The starting design is a nanobody that sits against a helical surface of a DUF6572 domain-containing protein from Pasteurella atlantica. All structures and binding outcomes here are computational predictions, and none is measured.

Target sequence: MNKNNIVIDFIATNAKTKRTILVILYDLEFDGKNEYLIFLQDKLNSYLHIIETKEIQKYYENTKNNRGYEIRIVFKYMPNEECIKFLDLVKDFLKNEDIEFSYEVFS

Starting nanobody: QVQLVESGGGLVQTGGSLRLSCAASGRTSSIFVIGWFRQAPGKEREFVSSIIWASGDTFYANSVKGRFTISRDNAKNTVYLQMNSLKAEDTAVYYCAALTKISTDESDESLFAYWGQGTQVTVSS

The predicted pose of the binder on its target:
Amino acid sequence: MNKNNIVIDFIATNAKTKRTILVILYDLEFDGKNEYLIFLQDKLNSYLHIIETKEIQKYYENTKNNRGYEIRIVFKYMPNEECIKFLDLVKDFLKNEDIEFSYEVFS
Amino acid sequence: QVQLVESGGGLVQTGGSLRLSCAASGRTSSIFVIGWFRQAPGKEREFVSSIIWASGDTFYANSVKGRFTISRDNAKNTVYLQMNSLKAEDTAVYYCAALTKISTDESDESLFAYWGQGTQVTVSS
């Protein structure tokens, strides 16, 4: 996604479920500061915005026939406890929006 | 796209109790946090209490801890503020508000996009 300062780090389709996967890439170490929370918060809200408004369909035509959305965070380093607590709240909230949510550490 | 309606305000004696209600309608699936704020005459609006909709985690301003309890009725899309041991200092217009974005701050009023019209609480001796 390259319109209006909205950047999707990676987009794919789950071949089994037909859900569109929006990926956030996070490659910085956790150093005890809150900058990661603001970054993740802003990225998550921007992905929600393009899903809710259907803006994503203008630029990714394959999403017109999808069966929903997933948001996935791929971390380079293991997130700290504070981040994990935040991600649990995000997962519960996104479930209410019928959006699957997960994270993984890619080392 | 979220509407909020407060009720339950009124006149009560010092030491008394009152229960405020906040009924949410519209796109309630978008609610991340419901909060209560209050504004006394001549003062800035201040945070009172909030609840994370999905998890039920609750937050309180120090001035109301132990006296006020926030809760949610899952069946009615309604949030309650039970106010006990009321003091003259609790006299204010109480507002219900909804935060509809993912946020790490459950008490910053600038993040709440939808507001009710307010209900008056008056505590008299």

Numbering runs sequentially along each chain, without an antibody scheme. In CDR3, I102 nestles among the target's hydrophobic L44, L48, F86, V90 and F93, and its backbone hydrogen-bonds to target N45, which K101 also touches. T104 meets target L37, Q41 and F86. In CDR1, R27 forms salt bridges with target E52 and E97, S29 and the S30 backbone hydrogen-bond to E97, and F32 rests on target F93. CDR2 sets I52 against target L89 and A54 against target D92.

What happens with S103→G in CDR3? The calculation strongly disfavors it. The serine only grazes target Q41, yet with glycine the nanobody cannot be placed reliably. Added flexibility may unsettle the loop carrying I102.

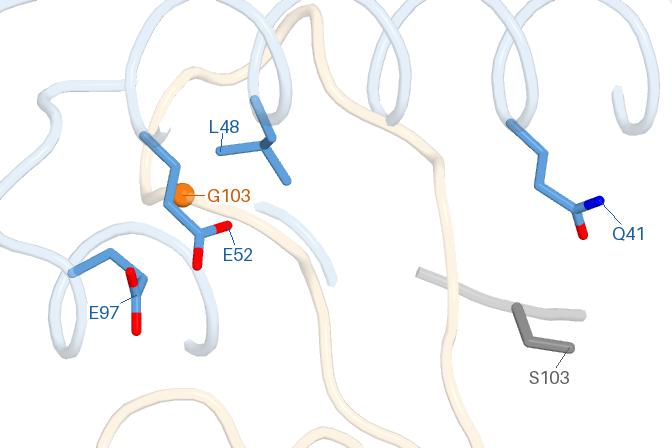
S103→G laid onto the earlier pose, with the old side chain gray, the new one orange, and target Q41, L48, E52 and E97 blue. The close-ups each come from a single predicted structure, whose polar contacts are dashed; the text counts only contacts that most of the models share.

How does T104→M fare? It is computed to be favorable and is carried forward. Methionine gives up threonine's side-chain hydrogen bond to target Q41, keeps the backbone one, and reaches target L89 as well as L37 and F86. This greasy patch seems to value nonpolar surface over a hydroxyl.

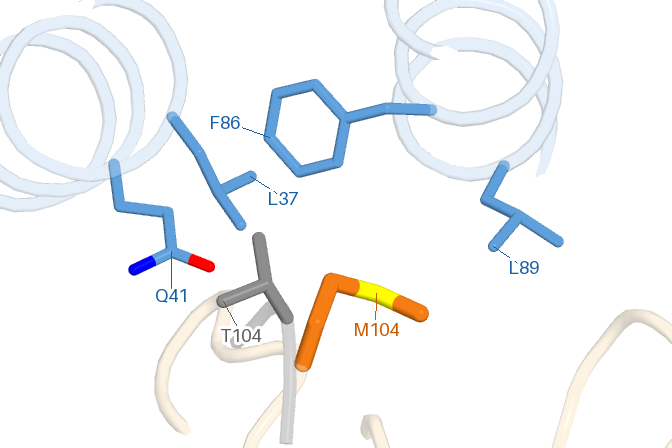
T104→M beside target L37, Q41, F86 and L89.

What about S30→A, I102→G and S103→L together? This candidate is strongly disfavored and has no dependable pose. Glycine removes the side chain that filled the target's hydrophobic center, a likely cause, though the three edits cannot be separated.

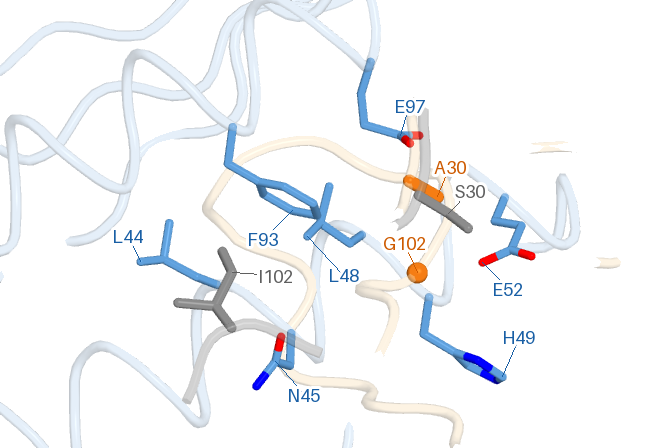
I102→G and S30→A laid onto the earlier pose, near target L44, L48, F93 and E97.

Do S55→A and D57→N in CDR2 make a difference? The calculation favors the pair, and both join the best design so far. Position 55 now brushes target D92 as well as L89, while position 57, previously without a lasting contact, just reaches L89. Shedding a negative charge near an acidic surface may help, but neither edit is tested alone.

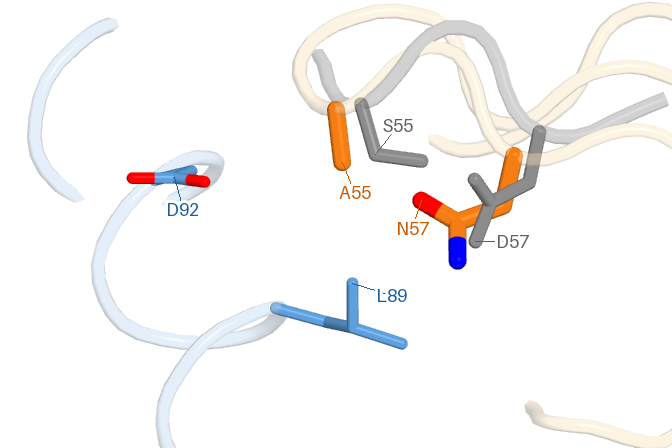
S55→A and D57→N beside target L89 and D92.

Where do S29→F, N57→L and S103→Q lead? They are computed to be very unfavorable. Q103 gains a hydrogen bond to target Q41, and position 57 still skims target L89. However, F29 leans on target E97 without serine's hydrogen bond, and the binder's R27 and S30 lose their links to E97 too. That broken polar network plausibly contributes.

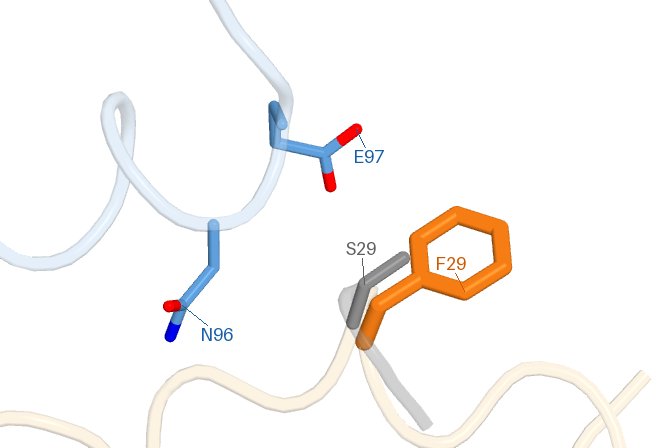
S29→F beside target N96 and E97.

And the combination of S30→M, V33→I and M104→I? It is favored, and all three edits are kept. M30 preserves the backbone bond to target E97, and position 33 stays off the interface. I104 holds target L37, F86 and Q41 but lets go of L89, while the binder's K101 eases away from target N45. These contacts do not explain the gain.

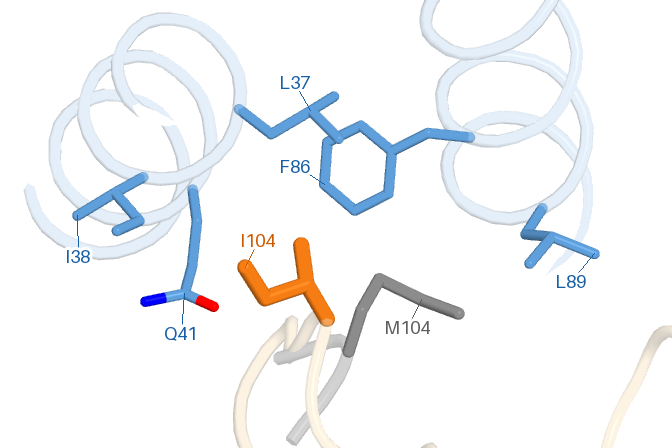
M104→I among target L37, I38, Q41, F86 and L89.

What comes of F32→Y, A55→P and S103→T? The calculation disfavors them heavily. Y32 still lies against target F93, P55 settles closer to target L89, and T103 brushes target Q41 but no longer F86. The binder's S29, which touches target N96 in the best design so far, loses that contact. Proline or a branched threonine could distort a loop, but the cause is unresolved.

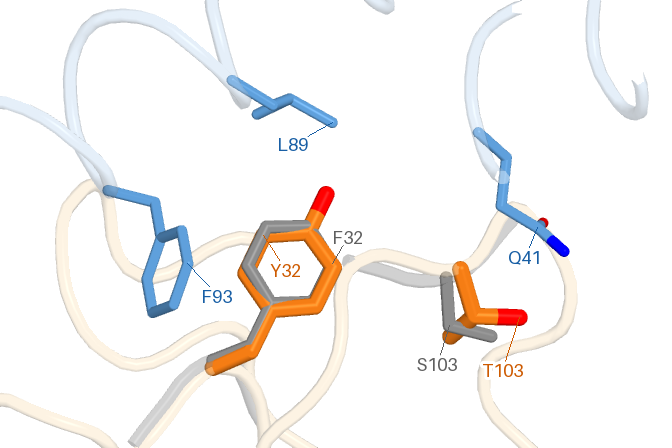
F32→Y and S103→T with target Q41, L89 and F93.

What does S29→A do? It is computed to be unfavorable. Alanine still touches target N96 but has no hydroxyl for target E97, and the binder's R27 also loses its salt bridge to E97. The serine appears to help organize this polar cluster.

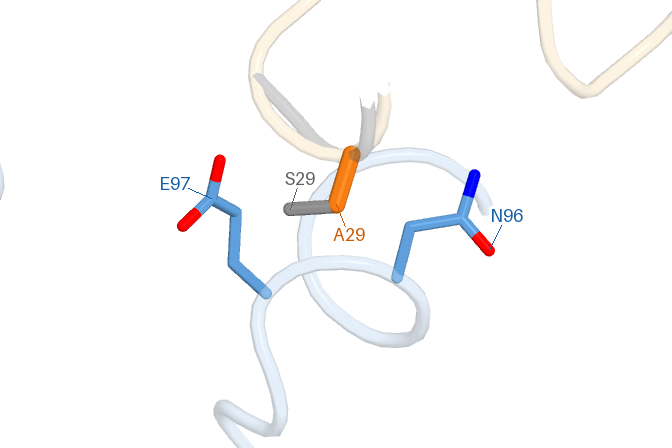
S29→A beside target N96 and E97.

How about a positive charge there, with S29→R? This too is disfavored. Arginine could in principle pair with a glutamate, but here it only skims target F93, N96 and E97, and the hydrogen bond is gone. A short donor seems to suit the geometry better.

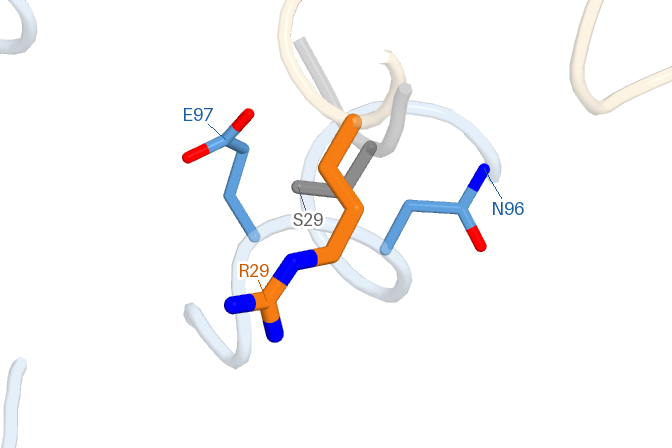
S29→R beside target N96 and E97.

Does I52→W change things? It is computed to be about neutral, so isoleucine stays. Tryptophan covers the same target L89, and the binder's N57 draws closer to that leucine. There is apparently room for a larger ring, with little reward.

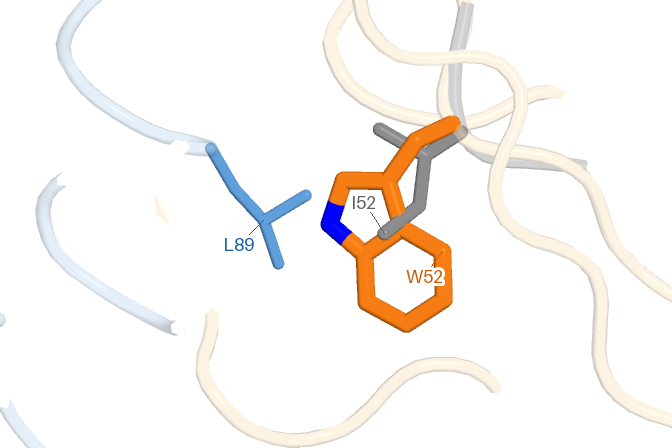
I52→W beside target L89.

What if I52→W comes with I104→T? The pair is strongly disfavored by the calculation. W52 still meets target L89, and threonine keeps target L37 and F86 while regaining its side-chain hydrogen bond to Q41. Since I52→W alone is about neutral, suspicion falls on threonine, whose extra bond may not repay the cost of taking a hydroxyl out of water.

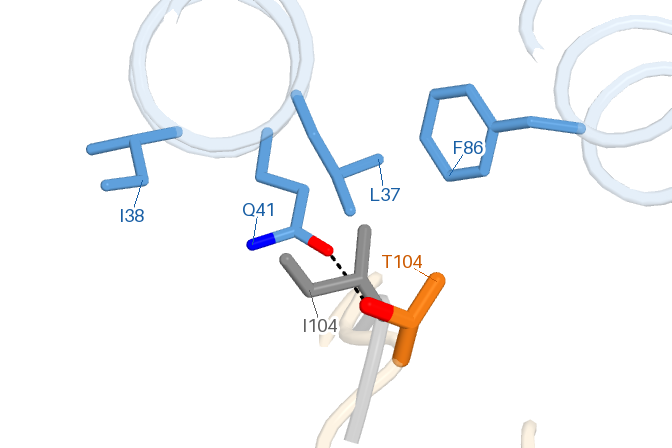
I104→T among target L37, I38, Q41 and F86.

How does the calculation treat K101→W? It finds the edit very unfavorable. Lysine hardly reaches target N45, whereas tryptophan lies against both N45 and H49, so the added contact does not explain the result. Losing a positive charge or crowding the loop might.

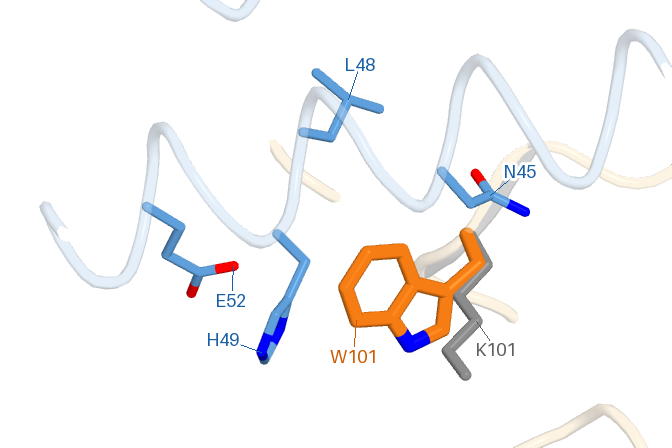
K101→W near target N45, L48, H49 and E52.

What does S103→Q do on its own? It is heavily disfavored. The nanobody shifts, position 103 trades faint contacts with target Q41 and F86 for one with target N34, and the binder's I104 comes off target L37. Like the glycine result, this suggests that serine supports the loop's shape.

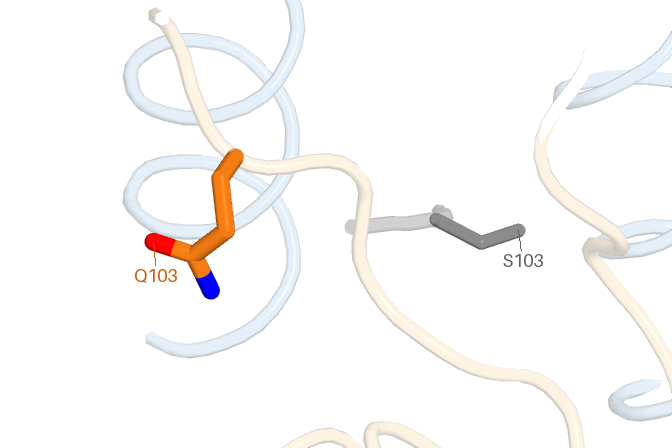
S103→Q, with the old binder laid onto the new pose.

What follows from I34→M with I52→W? This candidate is computed to be unfavorable. W52 now reaches target F86 as well as L89, while binder position 34 has no lasting target contact before or after. Given the roughly neutral result for I52→W alone, methionine may be disturbing the nanobody's own packing.

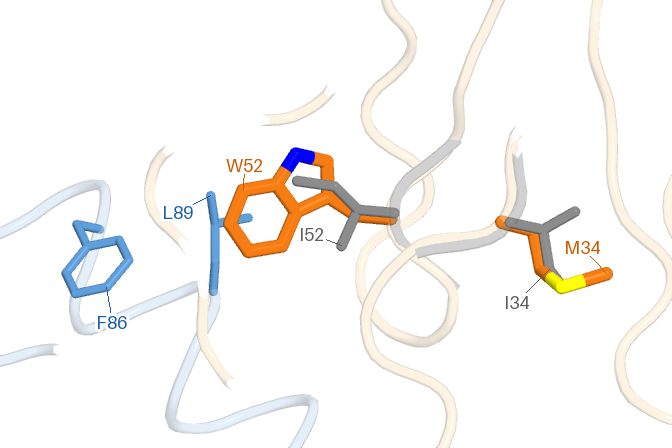
I52→W and I34→M, with target F86 and L89.

What is the effect of R27→N? The calculation strongly disfavors it. The salt bridges to target E52 and E97 vanish, asparagine finds no stable partner, and the nanobody adopts another pose. Arginine's charge and reach probably help fix the orientation.

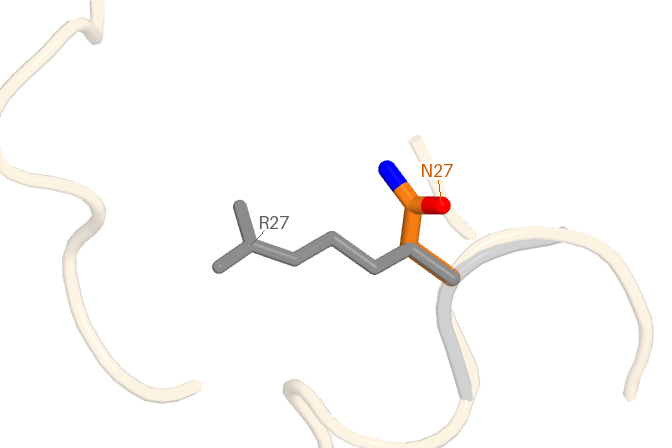
R27→N, with the old binder laid onto the new pose.

How do S29→D and A55→L fare together? They are computed to be very unfavorable. The nanobody sits differently, with D29 away from target N96 and E97, and L55 against target N45 and H49 instead of near L89 and D92. Repulsion between aspartate and E97 is plausible, though leucine's bulk may also matter.

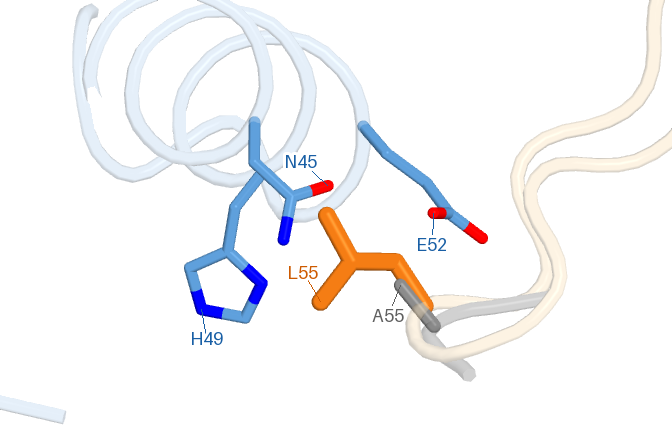
A55→L near target N45, H49 and E52, with the old binder laid onto the new pose.

What about S29→Y, A55→M and K101→L? The set is strongly disfavored, and no trustworthy placement emerges. It replaces the serine that bonds to target E97, enlarges a small residue near target L89 and removes a positive charge near target N45. Any of these could contribute.

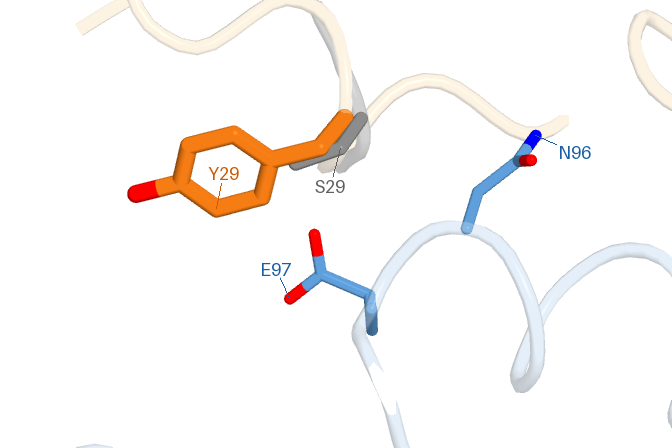
S29→Y laid onto the earlier pose, beside target N96 and E97.

And N57→F, I102→T and S103→L? The calculation disfavors them by a wide margin and leaves the pose uncertain. Threonine would bring a hydroxyl into the target's hydrophobic center, leucine replaces the sensitive S103, and phenylalanine adds bulk near target L89. Their separate shares are unknown.

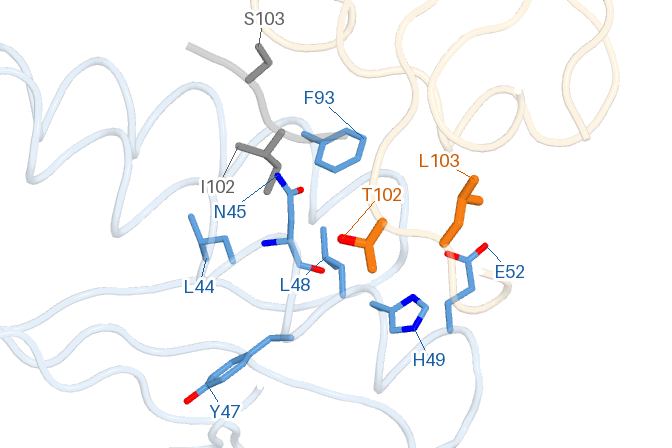
I102→T and S103→L laid onto the earlier pose, near target L44, N45, L48 and F93.

The best design overall carries S30→M, V33→I, S55→A, D57→N and T104→I, the last reached by way of methionine. The calculation strongly favors it over the start and models its interface with confidence.

Final nanobody: QVQLVESGGGLVQTGGSLRLSCAASGRTSMIFIIGWFRQAPGKEREFVSSIIWAAGNTFYANSVKGRFTISRDNAKNTVYLQMNSLKAEDTAVYYCAALTKISIDESDESLFAYWGQGTQVTVSS

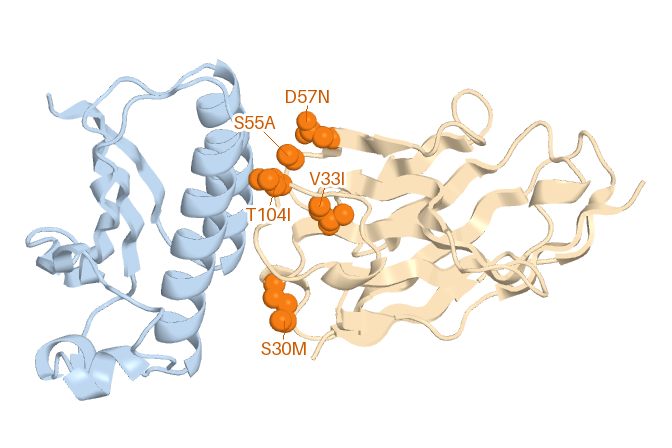
The whole final complex, with the target pale blue, the binder pale orange and side chains that differ from the start as orange spheres.

So what does this target want from a binder? The predictions favor a hydrophobic center supplied by CDR3, with I102 among target L44, L48, F86, V90 and F93, and isoleucine or methionine at 104 against target L37 and F86. Backbone hydrogen bonds to target N45 and Q41 accompany these side chains. The binder's F32 and a hydrophobic residue at 52 cover target F93 and L89.

At the acidic edge, the predictions favor R27 bridging target E52 and E97, with the small hydroxyl of S29 also bonding to E97. They favor keeping the binder's S103 and K101 despite their slight contacts, and they prefer A55 and N57 as a pair. They argue against shrinking the hydrophobic anchors or making them polar, removing those positive charges, and adding bulk or a hydrogen bond merely to gain contact.